The target, a PemK/MazF family toxin from a bacterial type II toxin-antitoxin system: MTSNRPFPPASFPQIGEVYWVNLPNQPNDPHQPRTAIVISPNGRNKSCNDIIVVPTTSSAKFRAHPLVHVLLPAGEGGLKRNSIVRCDQVTTIDKSLLGSGALGSPIGAKYQEQIIRGVRRAIADPTA

The starting design, a minibinder of 64 residues: GFEDYEALAFVVTPANFPAYMKVADKAEELIKAAGGDKEKKEEIYALLKELIKEAQRKVDEEEQ

Here is the predicted structure of the unmutated complex.
């Protein structure tokens, strides 16, 4: 159940929140944790053991596609540095892999919309 | 549509991040206004290539 009131302290991850994530051993990513943004709907976030996220990077250099890799300015979602959301790396993770709390408030609606379209483009949605 | 991934790729750095953010914002605005129209989207992709070039030029000028 949602309302126009401020969110209480969350008992489950909320859409648009950024978390440190402990991803299982991956061939090309030996360093953990990484930041990721929750993009699954809150009904699913509450009821299921896992959530759908997109990871971010603050690499000094990143080869980006402007419609698939969304740029977030420092401060957004509690991120400390300018960050790039890798919408083509969408994944499902168990909630137990999340850090102890969100980095900050959910990212703004504008960025959530861009990320959703980026994911749609990454999975071949021609209307995105 | 989304035909040539590499044709629109660009390297983002701390120096050019703000300029590319403006490009990405404009691209999203234009794509939303196109409403799924394939011909309009193709024109926007061509424009996006030019906006990326312009953003890089401005960064280069600021570093002089």
């Amino acid at each position: 159940m949602t309302s126009n009131r401020p969110f209480p302290p969350a008992s489950f991850p909320q859409i648009g929140e950024v978390y440190w994530v402990n991803l299982p051993n991956q061939p090309n990513d030996p360093h953990q944790p990484r930041t990721a943004i929750v993009i699954s709907p809150n009904g699913r976030n509450k009821s299921c053991n896992d959530i759908i996220v997109v990871p971010t990077t603050s690499s000094a250099k990143f080869r980006a596609h402007p419609l698939v890799h969304v740029l977030l300015p420092a401060g957004e979602g509690g991120l400390k540095r300018n960050s790039i959301v890798r919408c083509d790396q969408v994944t499902t993770i168990d909630k137990s892999l999340l850090g102890s709390g969100a980095l900050g408030s959910p990212i703004g609606a504008k960025y959530q919309e861009q990320i959703i379209r980026g994911v749609r483009r990454a999975i071949a949605d021609p209307t995105a | 549509g989304f035909e040539d991934y590499e044709a629109l790729a660009f390297v983002v750095t701390p120096a050019n991040f703000p300029a590319y953010m403006k490009v990405a914002d404009k691209a999203e605005e234009l794509i939303k206004a196109a409403g799924g129209d394939k011909e309009k989207k193709e024109e926007i992709y061509a424009l996006l290539k030019e906006l990326i070039k312009e953003a890089q030029r401005k960064v280069d000028e600021e570093e002089q």

The site centers on target residues A60 to P73. A short binder strand pairs with the backbone of target F62 and A64, while the binder's N-terminal loop lies against target H65. The binder's first helix covers target L71 and L72 and reaches a target helix bearing K110, R117 and R121, and its second helix rests on target P66 and L67.

None of these binders has been made or assayed, so all structures and binding effects are predictions. Each round makes substitutions in the parent sequence, the best design up to that point.

Round 1 makes K32R+Y45R+L48N. Provided these are present, the binder's hold on the target is predicted to loosen. Binder R32 keeps the lysine's salt bridge to target E113, but binder positions 45 and 48 both give up their packing against target L67, and the new R45 sits near target R121, a like charge. Either change could be costly, and the starting design remains the parent sequence.

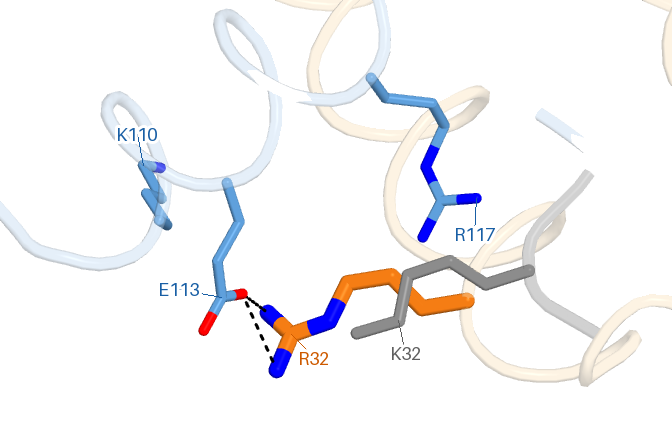
K32R near target K110, E113 and R117, with the old side chain gray, the new one orange and target residues blue. In every panel, a dashed line is a polar contact in that particular model; the text counts only contacts that most of the models share.

In round 2, F10L+A24S+K32R seems to enhance predicted affinity. Binder A24 only grazes target P66, whereas serine packs against it and hydrogen bonds to its backbone. Binder L10 keeps the strand pairing with target A64, and binder R32 lacks the lysine's salt bridge to target E113. The serine is a plausible source of the gain, though its effect is not isolated. All three substitutions are carried forward.

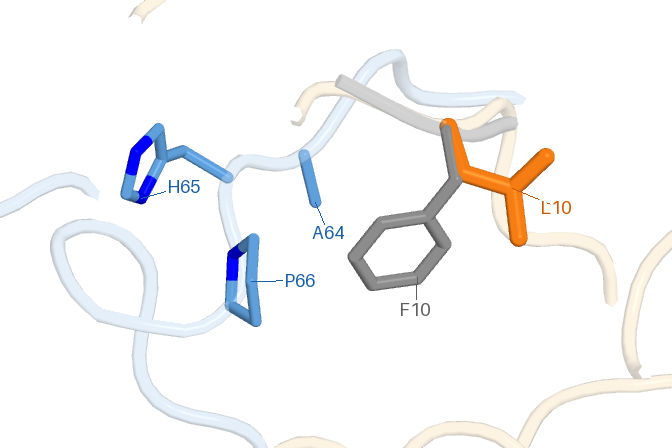
F10L beside target A64, H65 and P66.

In round 3, computed affinity after P14L+S24F+D25Y stands far below that of the parent sequence. The variant cannot be placed reliably on the target. In the parent, binder P14 touches target A60, binder S24 bonds to target P66, and binder D25 engages target K110 and Q114. Two aromatic rings in place of small polar groups may crowd this face of the helix.

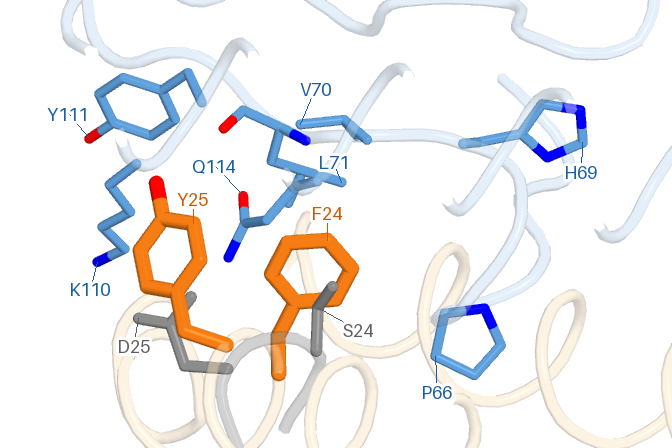
S24F+D25Y laid onto the parent's pose, near target P66, L71, K110 and Q114.

For the E3Y+E28D variant of round 4, modelled binding probably improves. The shorter binder D28 keeps both salt bridges to target R117 and R121, and now lies against R117 instead of target L67 and Q114. Binder Y3 only brushes target A124, but its neighbor F2 gains packing with target H65 and L67. Either substitution could be responsible, and both join the parent sequence.

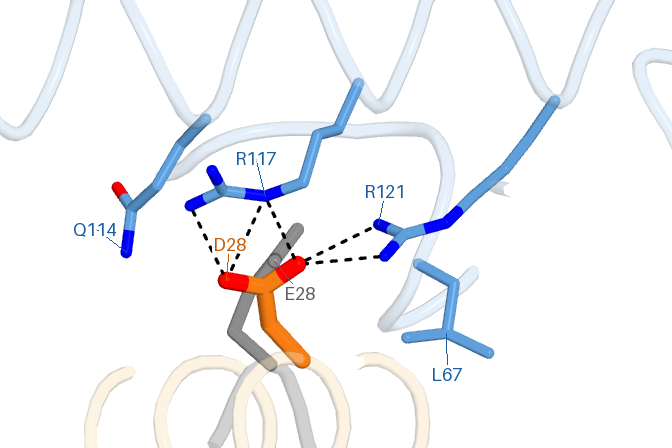
E28D among target L67, Q114, R117 and R121.

Round 5 makes A9M+L10E+R32Y. With these in place, the binder's hold is expected to loosen greatly. No dependable bound structure emerges. In the parent, binder A9 and R32 rest on target R63 and R117, respectively, and binder L10 pairs with target A64. A charge on the pairing strand may be unfavorable, though the other two substitutions could also contribute.

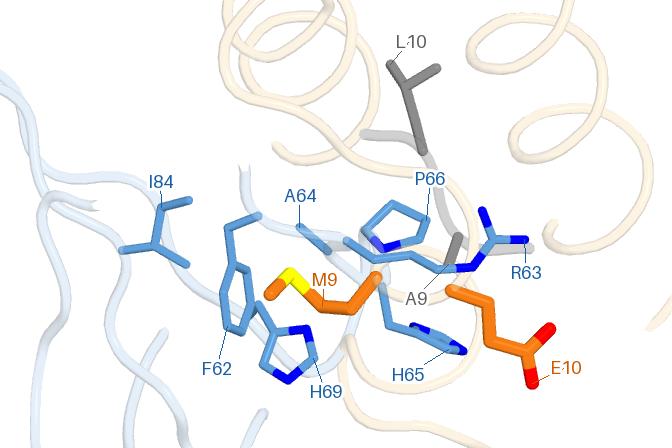
A9M+L10E laid onto the parent's pose, near target F62, R63, A64, H65 and P66.

In round 6, L10I+E63W seems to diminish predicted affinity. Binder I10 preserves the backbone hydrogen bond to target A64. At the end of the binder's second helix, however, E63 forms a salt bridge with target K61, and tryptophan finds no lasting contact in its place. The lost charge pair is a reasonable explanation, although a cost from the β-branched isoleucine cannot be excluded.

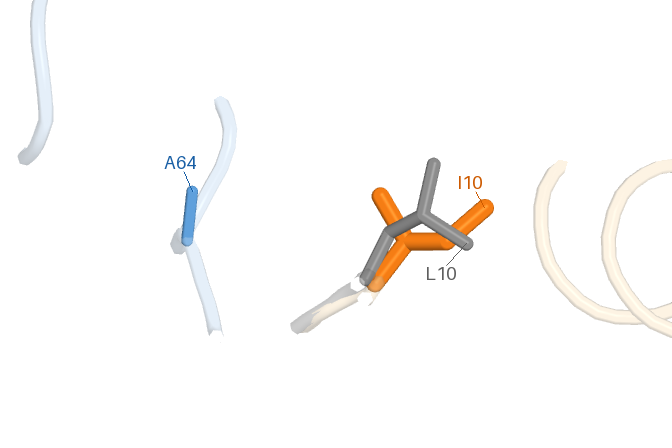
L10I opposite target A64.

In round 7, predicted affinity after K41R stands above that of the parent sequence. K41, in the binder's second helix, hydrogen bonds to the backbone of target P126, whereas arginine only skims target P126, T127 and A128. These contacts do not explain the gain. K41R is carried forward.

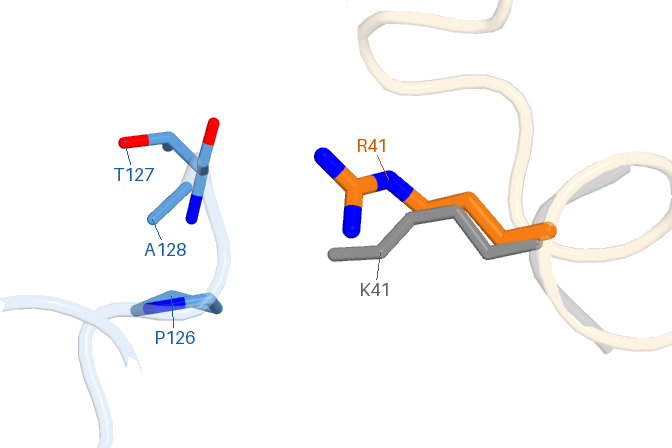
K41R beside target P126, T127 and A128.

For the V11R+F17L variant of round 8, binding is predicted to deteriorate sharply. Binder R11 adds a hydrogen bond to the backbone of target A60. Binder F17 spans target L71, L72, N82 and S83, of which leucine reaches only L71 and N82. The backbone bond between binder V12 and target F62 also disappears, suggesting that the two substitutions together disturb the strand pairing.

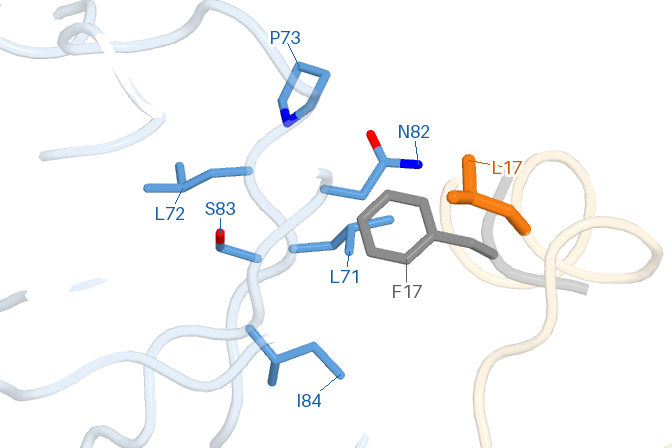
F17L against target L71, L72, N82 and S83.

Round 9 makes L10D. Provided it is present, the binder's modelled hold will loosen greatly. The aspartate forms a salt bridge with target R63 but loses the backbone hydrogen bond to target A64, and binder F2 comes away from target H65 and L67. A new charge pair appears to be poor compensation for weaker strand pairing and loop packing.

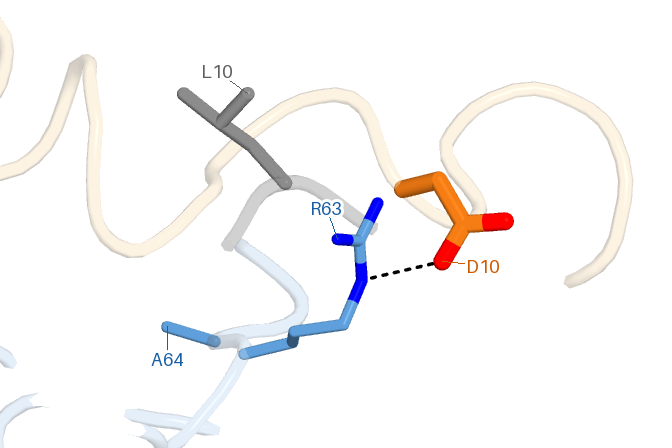
L10D beside target R63 and A64.

In round 10, S24Y seems to diminish computed affinity severely. The tyrosine makes broad contact with target A64, H65, P66, H69 and L71, but gives up the serine's bond to P66. It bonds instead to the backbone of A64, which binder Y20 no longer bonds to or packs against. The large ring apparently competes with a neighbor for the same patch.

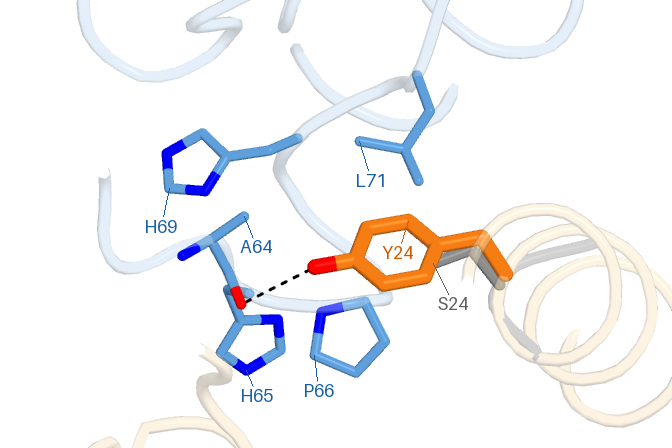
S24Y among target A64, H65, P66, H69 and L71.

In round 11, expected affinity after F2Y+E6D+Y20K stands below that of the parent sequence. In the parent, binder F2 nestles among target H65, L67, V68 and R121, binder E6 makes a backbone hydrogen bond with target R63, and binder Y20 covers target A64, P66 and L71. Each replacement makes only glancing contact, so the loss may be shared among them.

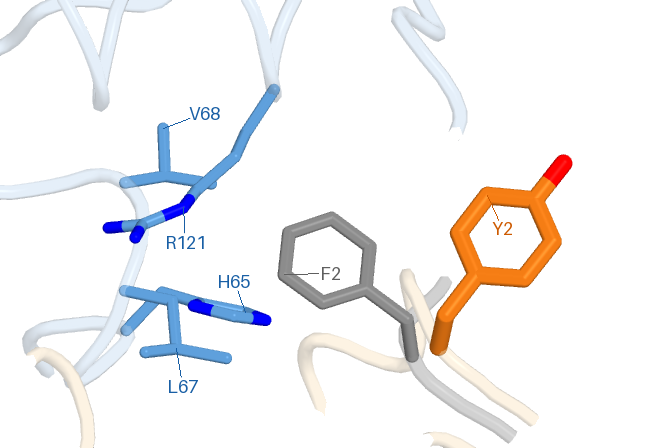
F2Y near target H65, L67, V68 and R121.

For the Y20F variant of round 12, modelled binding probably deteriorates. The ring still lies on target A64, P66 and L71, but without a hydroxyl it cannot hydrogen bond to the A64 backbone. This single substitution suggests that the hydroxyl is useful, although part of the cost may be indirect, since binder F2 also loses packing.

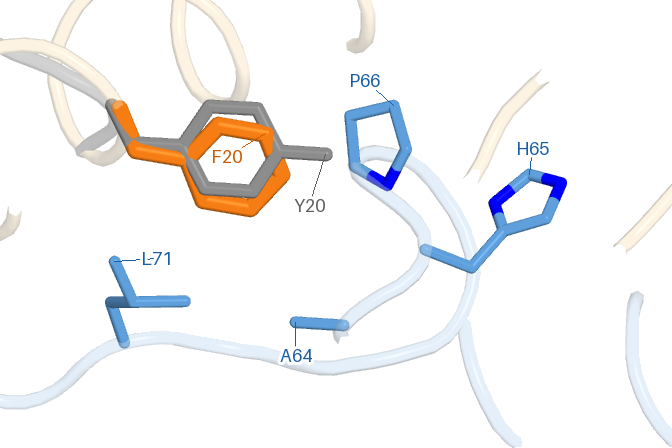
Y20F against target A64, H65, P66 and L71.

Round 13 makes F2L+L8I+F17L. With these present, the binder's hold is predicted to loosen greatly. Binder I8 adds contact with target P66, but binder L2 loses the ring's packing with target H65 and V68, and binder L17 loses target L72 and S83. As in round 8, the backbone bond from binder V12 to target F62 is gone, which may account for the size of the drop.

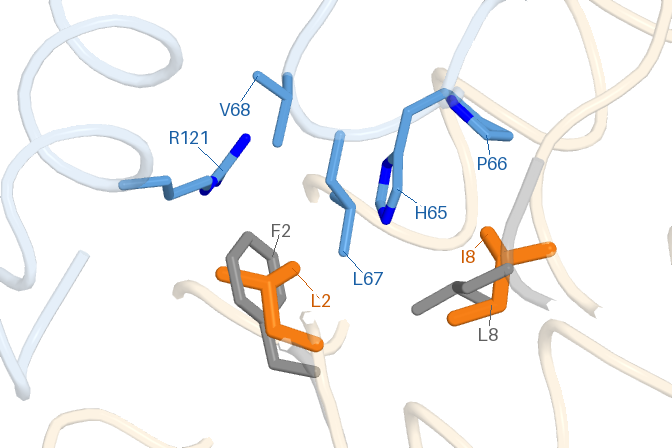
F2L+L8I near target H65, P66, L67, V68 and R121.

In round 14, V11T+F17L+Y20F seems to leave predicted affinity about intact. Binder T11 and F20 make only light contact, and binder L17 rests on target L71, P73 and N82. Meanwhile binder L10 gains packing with target A64 and P66, and binder V12 with target L71. This repacking may offset the losses, so F17L and Y20F appear to depend on context. With no clear gain, the parent sequence is retained.

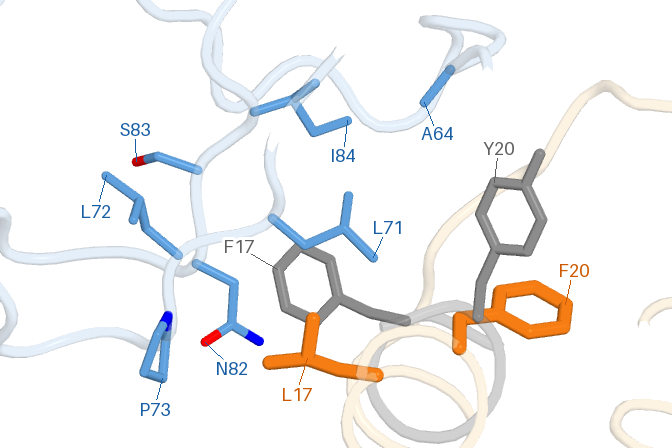
F17L+Y20F near target A64, L71, L72, P73 and N82.

In round 15, computed affinity after L10M stands below that of the parent sequence. Methionine keeps the backbone bond to target A64, so the local contacts offer no explanation. Elsewhere, binder F2 loses target L67 and binder I52 loses target P66, perhaps because the longer side chain alters how the binder sits.

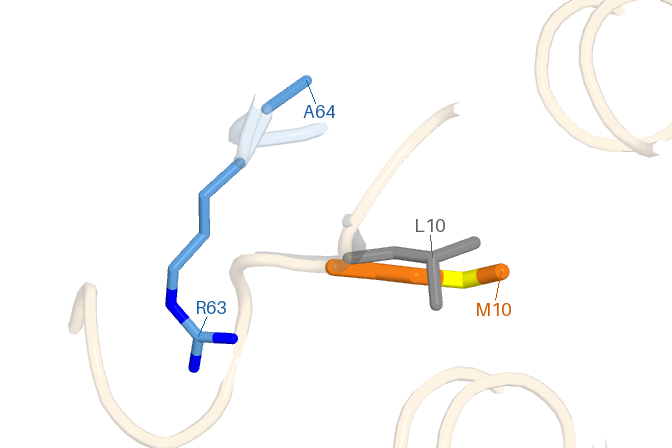
L10M beside target R63 and A64.

For the F2L+E6P variant of round 16, binding is expected to deteriorate. The two loop positions keep their backbone hydrogen bonds to target H65 and R63. Leucine, however, lacks the ring's packing with target H65 and V68, and binder Y5 also leaves V68. Thinner side-chain packing is the likely cost, though the proline's share is unknown.

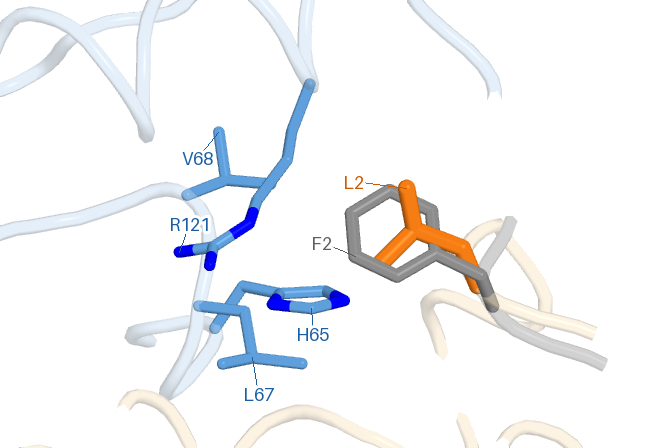
F2L among target H65, L67, V68 and R121.

Round 17 makes S24Q. Provided it is present, the binder's hold is predicted to loosen greatly. Glutamine reaches target V70 and hydrogen bonds to target Q114 and the L71 backbone, but abandons target P66. As with tyrosine, added contacts accompany a poorer result, which suggests that this position suits a short side chain close to P66.

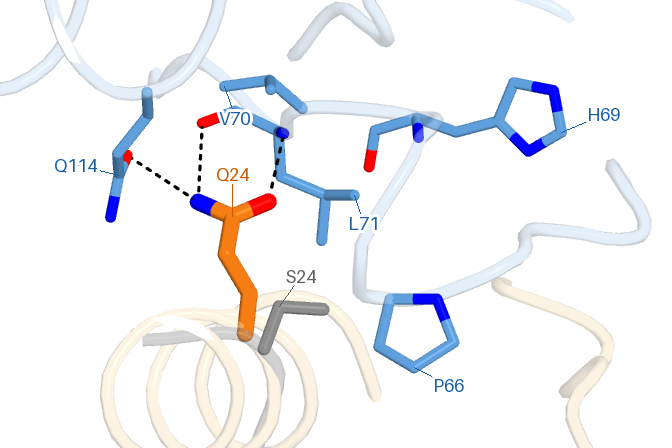
S24Q among target P66, H69, V70, L71 and Q114.

In round 18, F2K seems to diminish modelled affinity. Lysine keeps the backbone bond to target H65 and adds a hydrogen bond to the backbone of target D125. It loses the ring's packing with target H65, L67, V68 and R121, which a flexible, charged side chain is probably ill suited to replace.

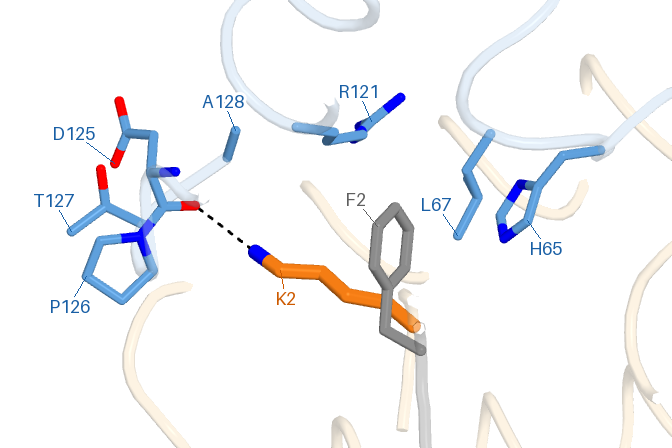
F2K near target H65, L67, R121 and D125.

The best design is the parent sequence established in round 7. It carries E3Y+F10L+A24S+E28D+K32R+K41R, has a confidently modelled interface, and is predicted to bind far better than the starting design.

Its sequence: GFYDYEALALVVTPANFPAYMKVSDKADELIRAAGGDKEKREEIYALLKELIKEAQRKVDEEEQ

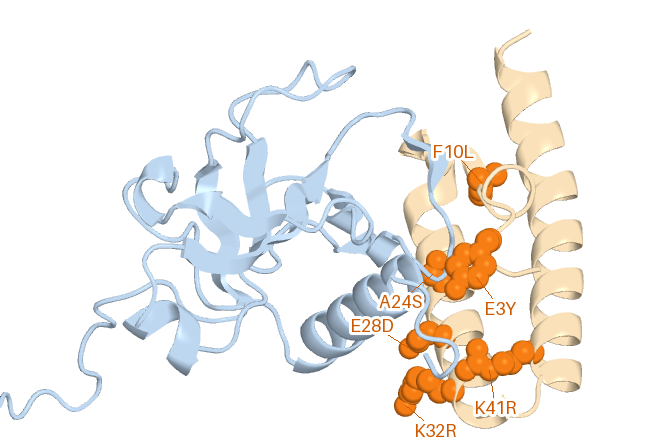
The whole final complex, with the target pale blue, the binder pale orange and the side chains that differ from the start as orange spheres.

Against this target, the predictions favor a binder strand whose positions 10 and 12 pair with the backbone of target A64 and F62. Leucine suits binder position 10 better than methionine and much better than aspartate. They favor phenylalanine at binder position 2 to cover target H65, L67 and V68, tyrosine at 20 to bond to target A64, and a small serine at 24 to bond to target P66. Phenylalanine at binder position 17 is the safer partner for target L71 and L72, although one combination tolerates both leucine there and phenylalanine at 20.

Around this center, the favored design places acidic side chains at binder positions 25, 28 and 63, facing target K110, the R117 and R121 pair, and K61, respectively. It also keeps binder Y45 against target L67 and, for reasons the contacts leave unclear, has arginine at binder position 41. The predictions argue against acids at binder position 10, long or bulky side chains at 24, and polar replacements for the binder residues covering target L67. New side-chain contacts are generally not expected to repay the loss of hydrogen bonds to the target's backbone.